# One edit at a time: a nanobody against a *Pseudomonas* acyl carrier protein

The target is an acyl carrier protein from an unclassified *Pseudomonas*.

Target sequence: MNATPLAVIADYFLREPNELLPHLHLIDDLGADSLEILEITEALNERLGIDIPERQLAHIRTVGELCALAHSQIR

Starting nanobody, numbered sequentially along the chain: QVQLQESGGGLVQAGGSLRLSCAASGSIFSRYVMGWYRQAPGKQRELVAVILVEFTNYADSVKGRFTISRDNAKNTVYLQMDSLRPEDTAVYYCNAEDEYDDDIEYWGQGTQVTVSS

Predicted structure:
Amino acid sequence: MNATPLAVIADYFLREPNELLPHLHLIDDLGADSLEILEITEALNERLGIDIPERQLAHIRTVGELCALAHSQIR
Amino acid sequence: QVQLQESGGGLVQAGGSLRLSCAASGSIFSRYVMGWYRQAPGKQRELVAVILVEFTNYADSVKGRFTISRDNAKNTVYLQMDSLRPEDTAVYYCNAEDEYDDDIEYWGQGTQVTVSS
């Protein structure tokens, strides 16, 4: 299965993509800490062949924000 | 089945503004990533902007000048383009991708934007 950003994030949290709603907060709802956010970002970069700008990660709070950022680096 | 139709392109002087519309003839689900892409002659197609629900992102080249938005009641996505430059000259395409099924993707036929100096 080709990966979308959402699928990569869902896989990190061991959830099905349909369980990962765009408005969920990475920290407050999914329980990620700063190391886990970096790990998710590296998974996105590796799986999608992209390079997410680290400066933009400071502004990312939700699944939807991370997906939009990742999409902006693809295609 | 989603069909996408772009409109609003045309000829505009540098520094001017245009608003592109992408009307969908089918359901646009909240799980779709809607996007604007552009392709100048002899160049590869490049992303301009994306929107998922209310979450947006932009190519660096258009940040601060272009704004993507959606109107769910009209089943339409917009691209407001301000401070246009000759470098923005391209065919602009609307795209919809299902974030939950990467086999589902739709493209419009494109609308020409020409920015004269």

Every structure and every verdict on binding below was computed; nothing was measured in the laboratory.

## 1. N57A

The N57A mutant was predicted to be tolerated, binding about as well as the starting design, which stayed the current lead. N57 sits in the binder's CDR2, where it packed against A68, L69 and S72 of the target and hydrogen-bonded to S72. A57 kept only the contact with A68. The binder's Y100 also lost a hydrogen bond to the backbone of target L20, while binder E54 gained a hydrogen bond to target H23. That new contact may have offset some of the loss.

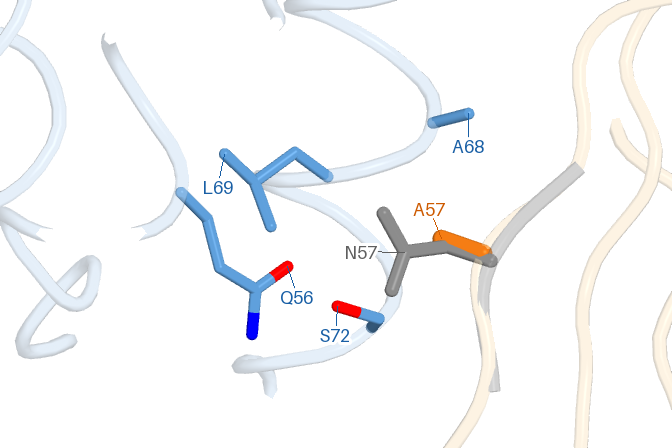
Close-up of N57A near target residues Q56, A68, L69 and S72, with the old side chain in gray, the new one in orange and the target in blue. Only one of the repeated predictions is pictured each time, with dashes for its possible hydrogen bonds; the text counts only contacts that most of the models share.

## 2. F55I

This CDR2 edit was predicted to be severely damaging, so the starting design remained the current lead. Binder F55 had lain against P22, H23, T62, G64 and E65 of the target. With I55, the modelling gave no reliable placement of the binder, so there were no new contacts to read. Isoleucine is also hydrophobic but lacks an aromatic ring, which suggests that greasiness alone was not enough here.

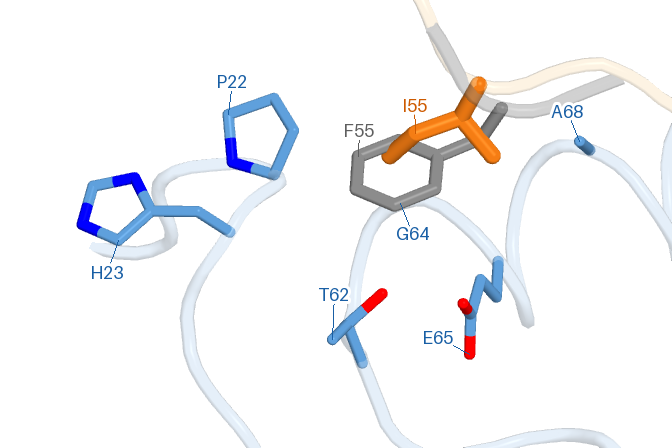
Close-up of F55I with target residues P22, H23, T62, G64, E65 and A68.

## 3. D102A

The D102A mutant was a better predicted binder than the starting design and became the current lead. In the binder's CDR3, D102 had touched target N2 and hydrogen-bonded to its backbone. A102 kept the packing but gave up the hydrogen bond. Elsewhere, binder E54 gained a hydrogen bond to target H23, and binder E97 gained one to target H71. A few contacts made by binder F55, N57 and Y100 disappeared. The gains may have outweighed the losses, though the contacts do not settle it.

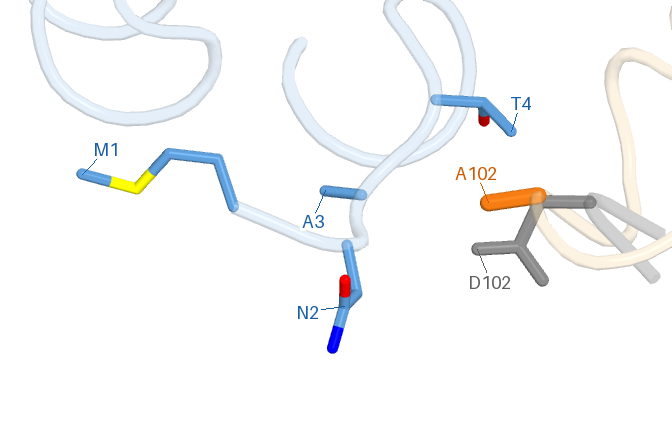
Close-up of D102A with target residues M1, N2, A3 and T4.

## 4. F55A

Shortening F55 to alanine was predicted to make the nanobody bind worse, and the current lead, carrying A102, was kept. F55 now packed on target P22, H23, G64 and E65; A55 reached only G64 and E65. Binder E54 also lost its contacts with target H23. The likely reason is simple: a methyl group covers far less surface than an aromatic ring.

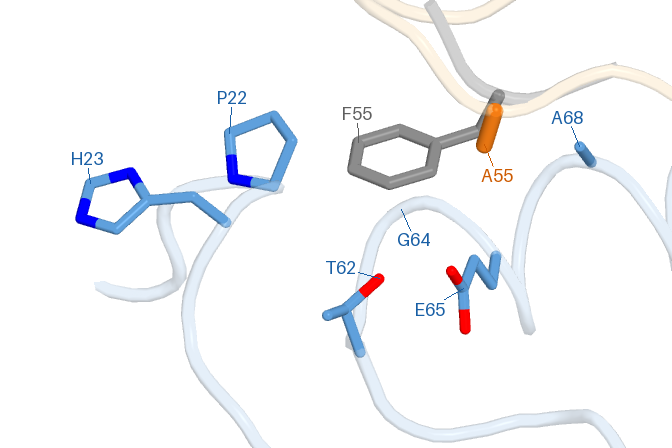
Close-up of F55A with target residues P22, H23, T62, G64, E65 and A68.

## 5. L52R

L52R was expected to be a far weaker binder, and the current lead did not change. L52, in the binder's CDR2, packed on target C67. Once arginine replaced it, no trustworthy arrangement of the two proteins emerged from the modelling. A long, positively charged side chain probably suited this nonpolar contact poorly.

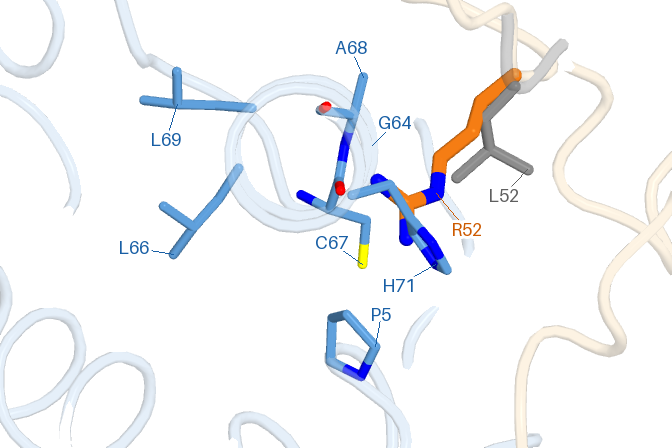
Close-up of L52R, laid onto the earlier design's pose, with target residues P5, G64, L66, C67, A68, L69 and H71.

## 6. E99T

Changing E99 to threonine was predicted to be damaging, so the current lead kept its glutamate. This CDR3 residue used its backbone to hydrogen-bond to target T4, while its side chain packed on L6 and H71 and hydrogen-bonded to H71. T99 preserved the backbone link to T4 but none of those side-chain contacts. Threonine is shorter and uncharged, which probably explains the loss. A regained contact between binder N57 and target A68 did not make up for it.

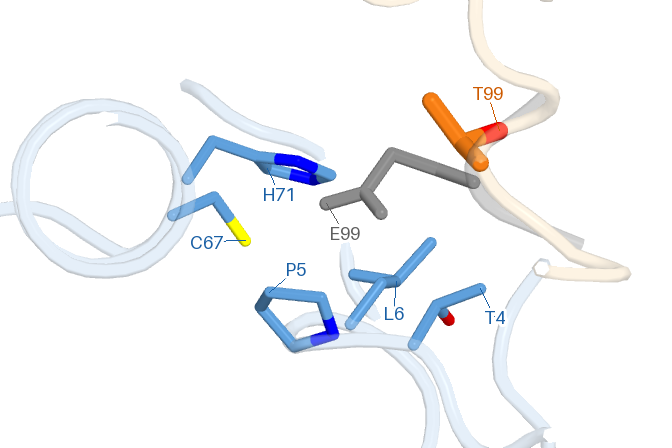
Close-up of E99T with target residues T4, P5, L6, C67 and H71.

## 7. L52F

The L52F mutant was predicted to bind better and took over as the current lead. Where binder L52 had touched only target C67, F52 packed on P22, G64 and C67. Binder E97 lost its hydrogen bond to target H71 in the process. The larger aromatic side chain plausibly helped by covering more of the target's surface.

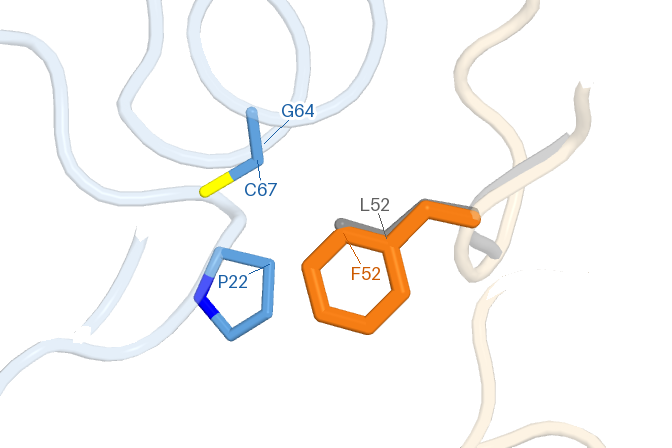
Close-up of L52F with target residues P22, G64 and C67.

## 8. F52V

Replacing the newly adopted F52 with valine gave a poorer predicted binder, and the current lead kept its phenylalanine. V52 still met target C67 and picked up A68, but it no longer reached P22 or G64. Nearby, binder E99 lost side-chain hydrogen bonds to H71 and to the backbone of L6. Valine's smaller size is the likeliest cause of the reduced reach.

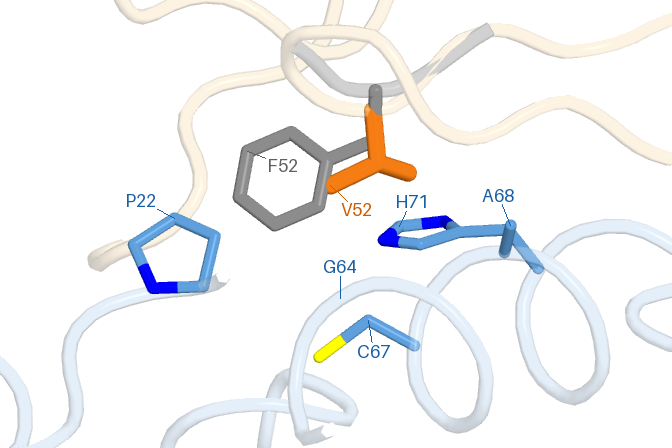
Close-up of F52V with target residues P22, G64, C67, A68 and H71.

## 9. E99Q

This edit was predicted to be severely damaging, leaving the current lead in place. In that lead, the side chain of binder E99 hydrogen-bonded to target H71 and to the backbone of L6, and packed on both residues. Q99 kept the packing on L6 and the backbone hydrogen bond to T4, but lost the rest. Binder E97 regained a hydrogen bond to H71. Because glutamine is nearly the same size as glutamate, the missing negative charge is a reasonable suspect.

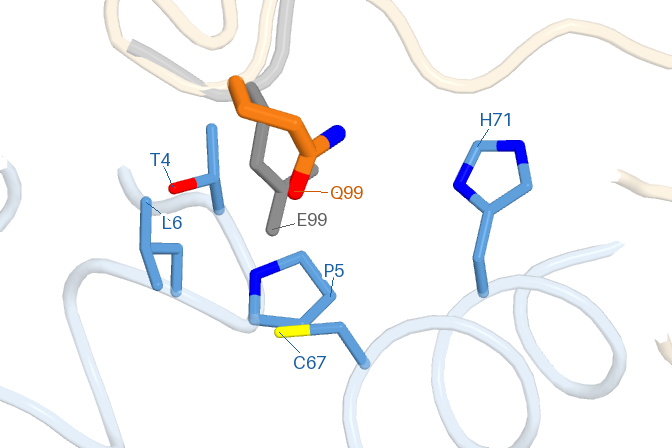
Close-up of E99Q with target residues T4, P5, L6, C67 and H71.

## 10. F55L

F55L was expected to be a much weaker binder than the current lead, which was retained. The phenylalanine packed on target P22, H23, G64 and E65. With L55, the model could not place the nanobody with confidence, so its contacts could not be compared. Leucine, like isoleucine, is hydrophobic but not aromatic, again hinting that the ring itself mattered.

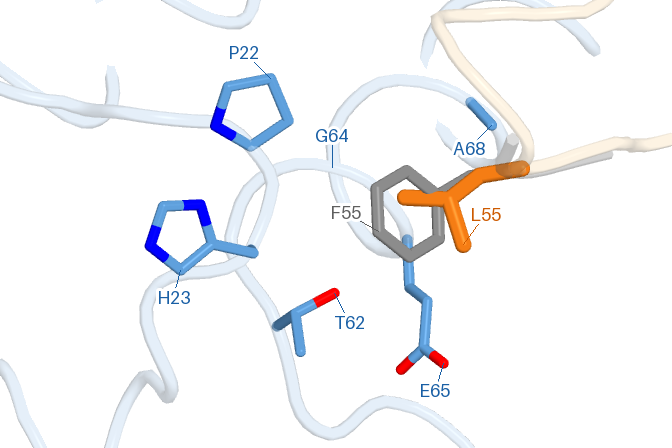
Close-up of F55L with target residues P22, H23, T62, G64, E65 and A68.

## 11. F55K

Lysine at this position was also predicted to be highly damaging, and the current lead stood. The contacts at stake were the same four: target P22, H23, G64 and E65. No dependable binding arrangement was found for the K55 mutant. Target E65 might seem to invite a positive charge, but lysine offers no aromatic surface, and any attraction evidently did not rescue the prediction.

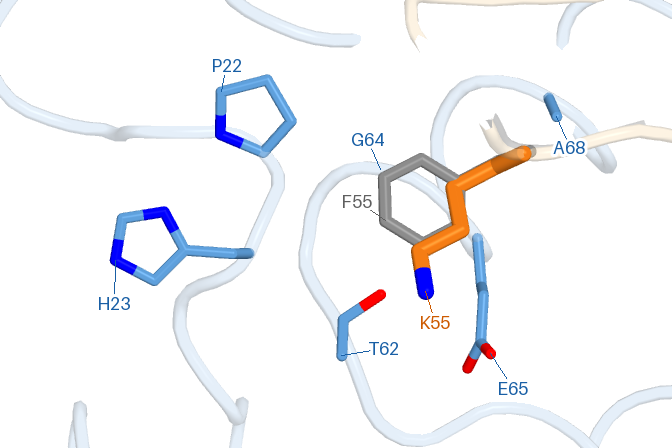
Close-up of F55K with target residues P22, H23, T62, G64, E65 and A68.

## 12. E97F

The E97F edit was predicted to be advantageous, and the mutant became the current lead. Binder E97, in CDR3, had made only marginal contact with target H71. F97 packed on both T4 and H71. A broad aromatic side chain probably used this spot better than a charged one that had no firm partner there.

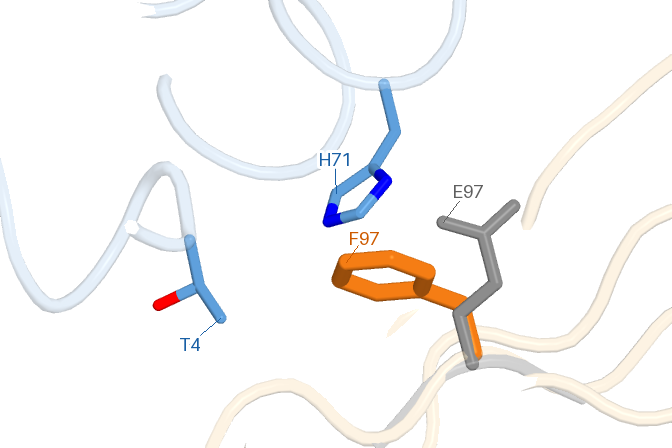
Close-up of E97F with target residues T4 and H71.

## 13. D98L

D98L was predicted to bind far worse, so the current lead went forward without it. Binder D98 lay next to F97 in CDR3 and only grazed target T4; L98 did the same. The listed contacts therefore do not explain the large drop. An effect on the loop itself is possible, but nothing here shows one.

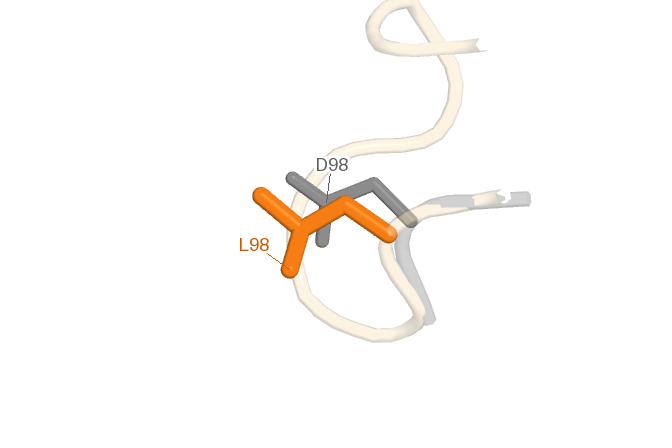
Close-up of D98L, with no target residue close enough to be drawn.

## 14. F55S

The S55 mutant was a poorer predicted binder, and F55 stayed in the current lead. Serine kept contact with target G64 and E65 and added a side-chain hydrogen bond to the backbone of E65. It lost P22 and H23, however, and binder E54 let go of H23 as well. The new polar contact apparently did not replace the lost aromatic surface.

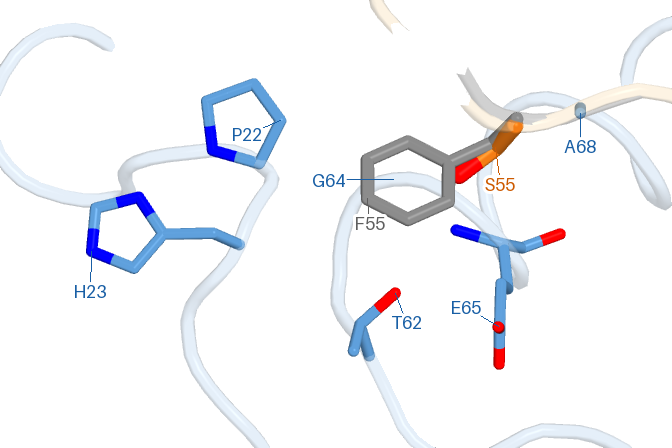
Close-up of F55S with target residues P22, H23, T62, G64, E65 and A68.

## 15. F55N

Asparagine at the same position was likewise expected to give a weaker binder, and the current lead was unchanged. N55 packed on target G64 and E65 but not on P22 or H23. Binder E54 lost its contacts with H23, and binder N57 lost its packing on A68. A small polar side chain seems a poor substitute for the phenylalanine ring.

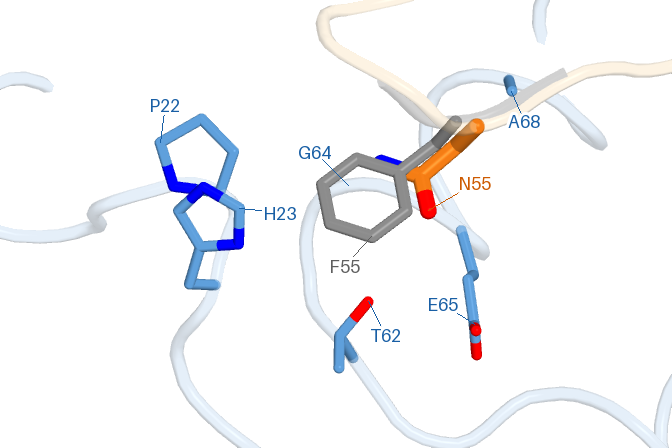
Close-up of F55N with target residues P22, H23, T62, G64, E65 and A68.

## 16. E99F

Putting phenylalanine at binder position 99 was predicted to be severely damaging, and the current lead held. F99 packed on target L6, P22, V63, G64 and C67, more residues than E99 had touched. Yet the whole binding pose shifted, and the hydrogen bonds to T4, H71 and the backbone of L6 were gone. Binder V33 also lost H71. A bulky, uncharged ring probably could not do the glutamate's polar work.

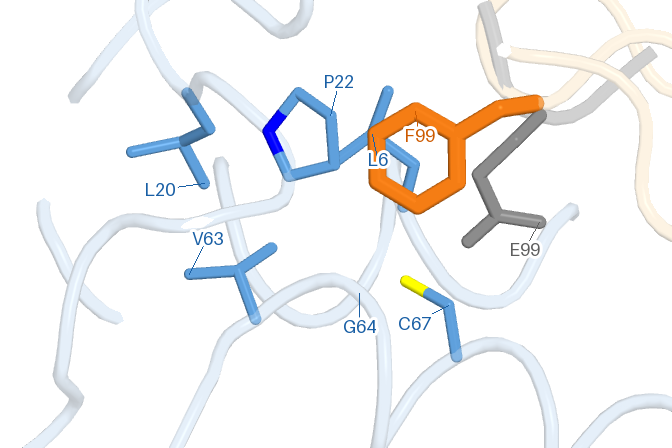
Close-up of E99F, with the old binder laid onto the new pose, and target residues L6, L20, P22, V63, G64 and C67.

## 17. N57Y

N57Y was predicted to make binding far worse, so the current lead kept N57. The asparagine packed on target A68, L69 and S72 and hydrogen-bonded to S72. Y57 packed on Q56, L69 and S72, losing both A68 and the hydrogen bond. Tyrosine's bulk may have been hard to accommodate, though the contacts alone do not account for so large a drop.

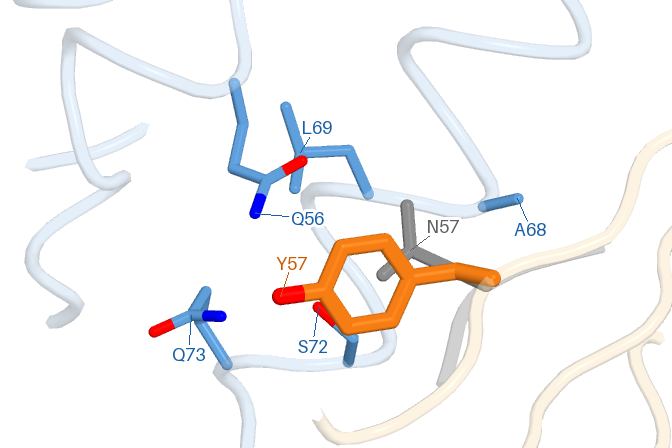
Close-up of N57Y with target residues Q56, A68, L69, S72 and Q73.

## 18. E54S

The E54S mutant was predicted to bind about equally well, and the current lead was left as it was. In CDR2, binder E54 packed on target H23 and hydrogen-bonded to it, whereas S54 scarcely reached it. The shorter side chain gave up the contact at little predicted cost, suggesting that this hydrogen bond contributed little.

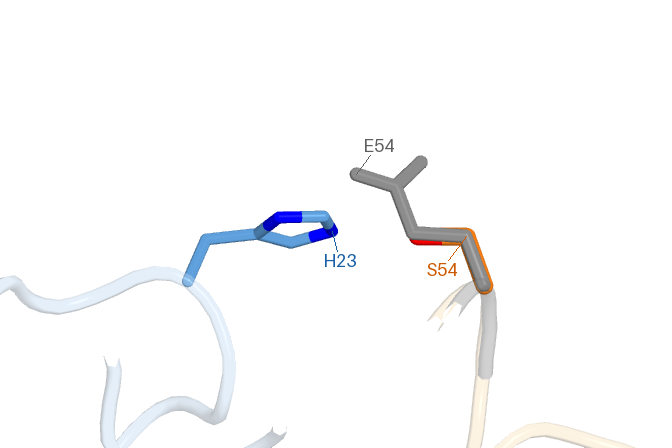
Close-up of E54S with target residue H23.

## 19. E99I

E99I was expected to be a far weaker binder, and the current lead was not replaced. I99 packed on target P22 and C67, while the glutamate's contacts with T4, L6 and H71 all vanished and the pose shifted. Isoleucine can supply hydrophobic contact but not a charge or side-chain hydrogen bonds, which probably explains much of the result.

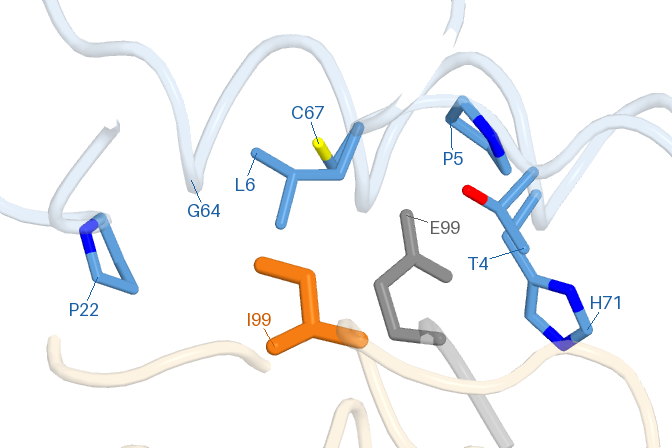
Close-up of E99I with target residues T4, P5, L6, P22, G64, C67 and H71.

## The final design

The overall best was the lead set in the twelfth trial, carrying D102A, L52F and E97F. It was predicted to bind far better than the starting nanobody, with a confidently modelled interface.

Final sequence: QVQLQESGGGLVQAGGSLRLSCAASGSIFSRYVMGWYRQAPGKQRELVAVIFVEFTNYADSVKGRFTISRDNAKNTVYLQMDSLRPEDTAVYYCNAFDEYDADIEYWGQGTQVTVSS

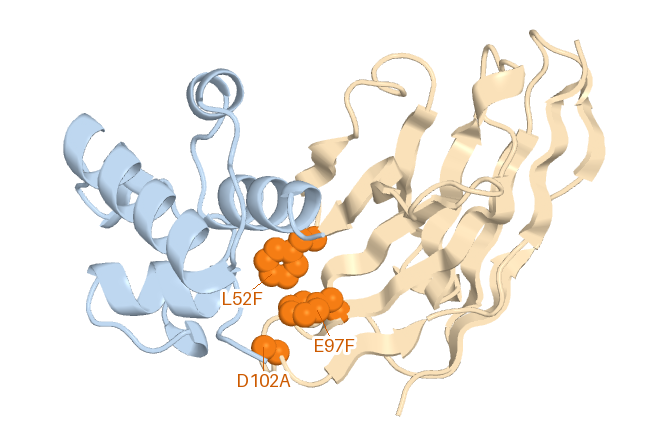
The whole final complex, with the target in pale blue, the binder in pale orange and the side chains that differ from the start as orange spheres.

## What this target wants from a binder

The predictions favor an aromatic side chain at binder position 55, against target P22, H23, G64 and E65. Every replacement tried there, whether aliphatic, small, polar or positively charged, was predicted to be worse than phenylalanine. Position 52 also favors phenylalanine, which spans P22, G64 and C67; valine was predicted to be weaker than phenylalanine, and arginine much weaker than the original leucine.

Position 99 calls for glutamate. Its side chain meets target H71 and L6, and neither a near-copy without the charge, nor a shorter polar residue, nor a hydrophobic one was predicted to replace it. At position 97, by contrast, phenylalanine against T4 and H71 was favored over glutamate.

Other positions are less demanding or less clear. Position 57 tolerated alanine in the starting design, but tyrosine was predicted to be damaging in a later lead. Position 54 tolerated serine despite losing its contact with H23. Alanine was favored at 102, and D98 is best left alone, although the contacts explain neither result well.

The predictions therefore favor aromatic surface at 52, 55 and 97 combined with a negative charge at 99. They advise against a positive charge at 52 or 55, bulk at 57, and trading E99 for hydrophobic contact.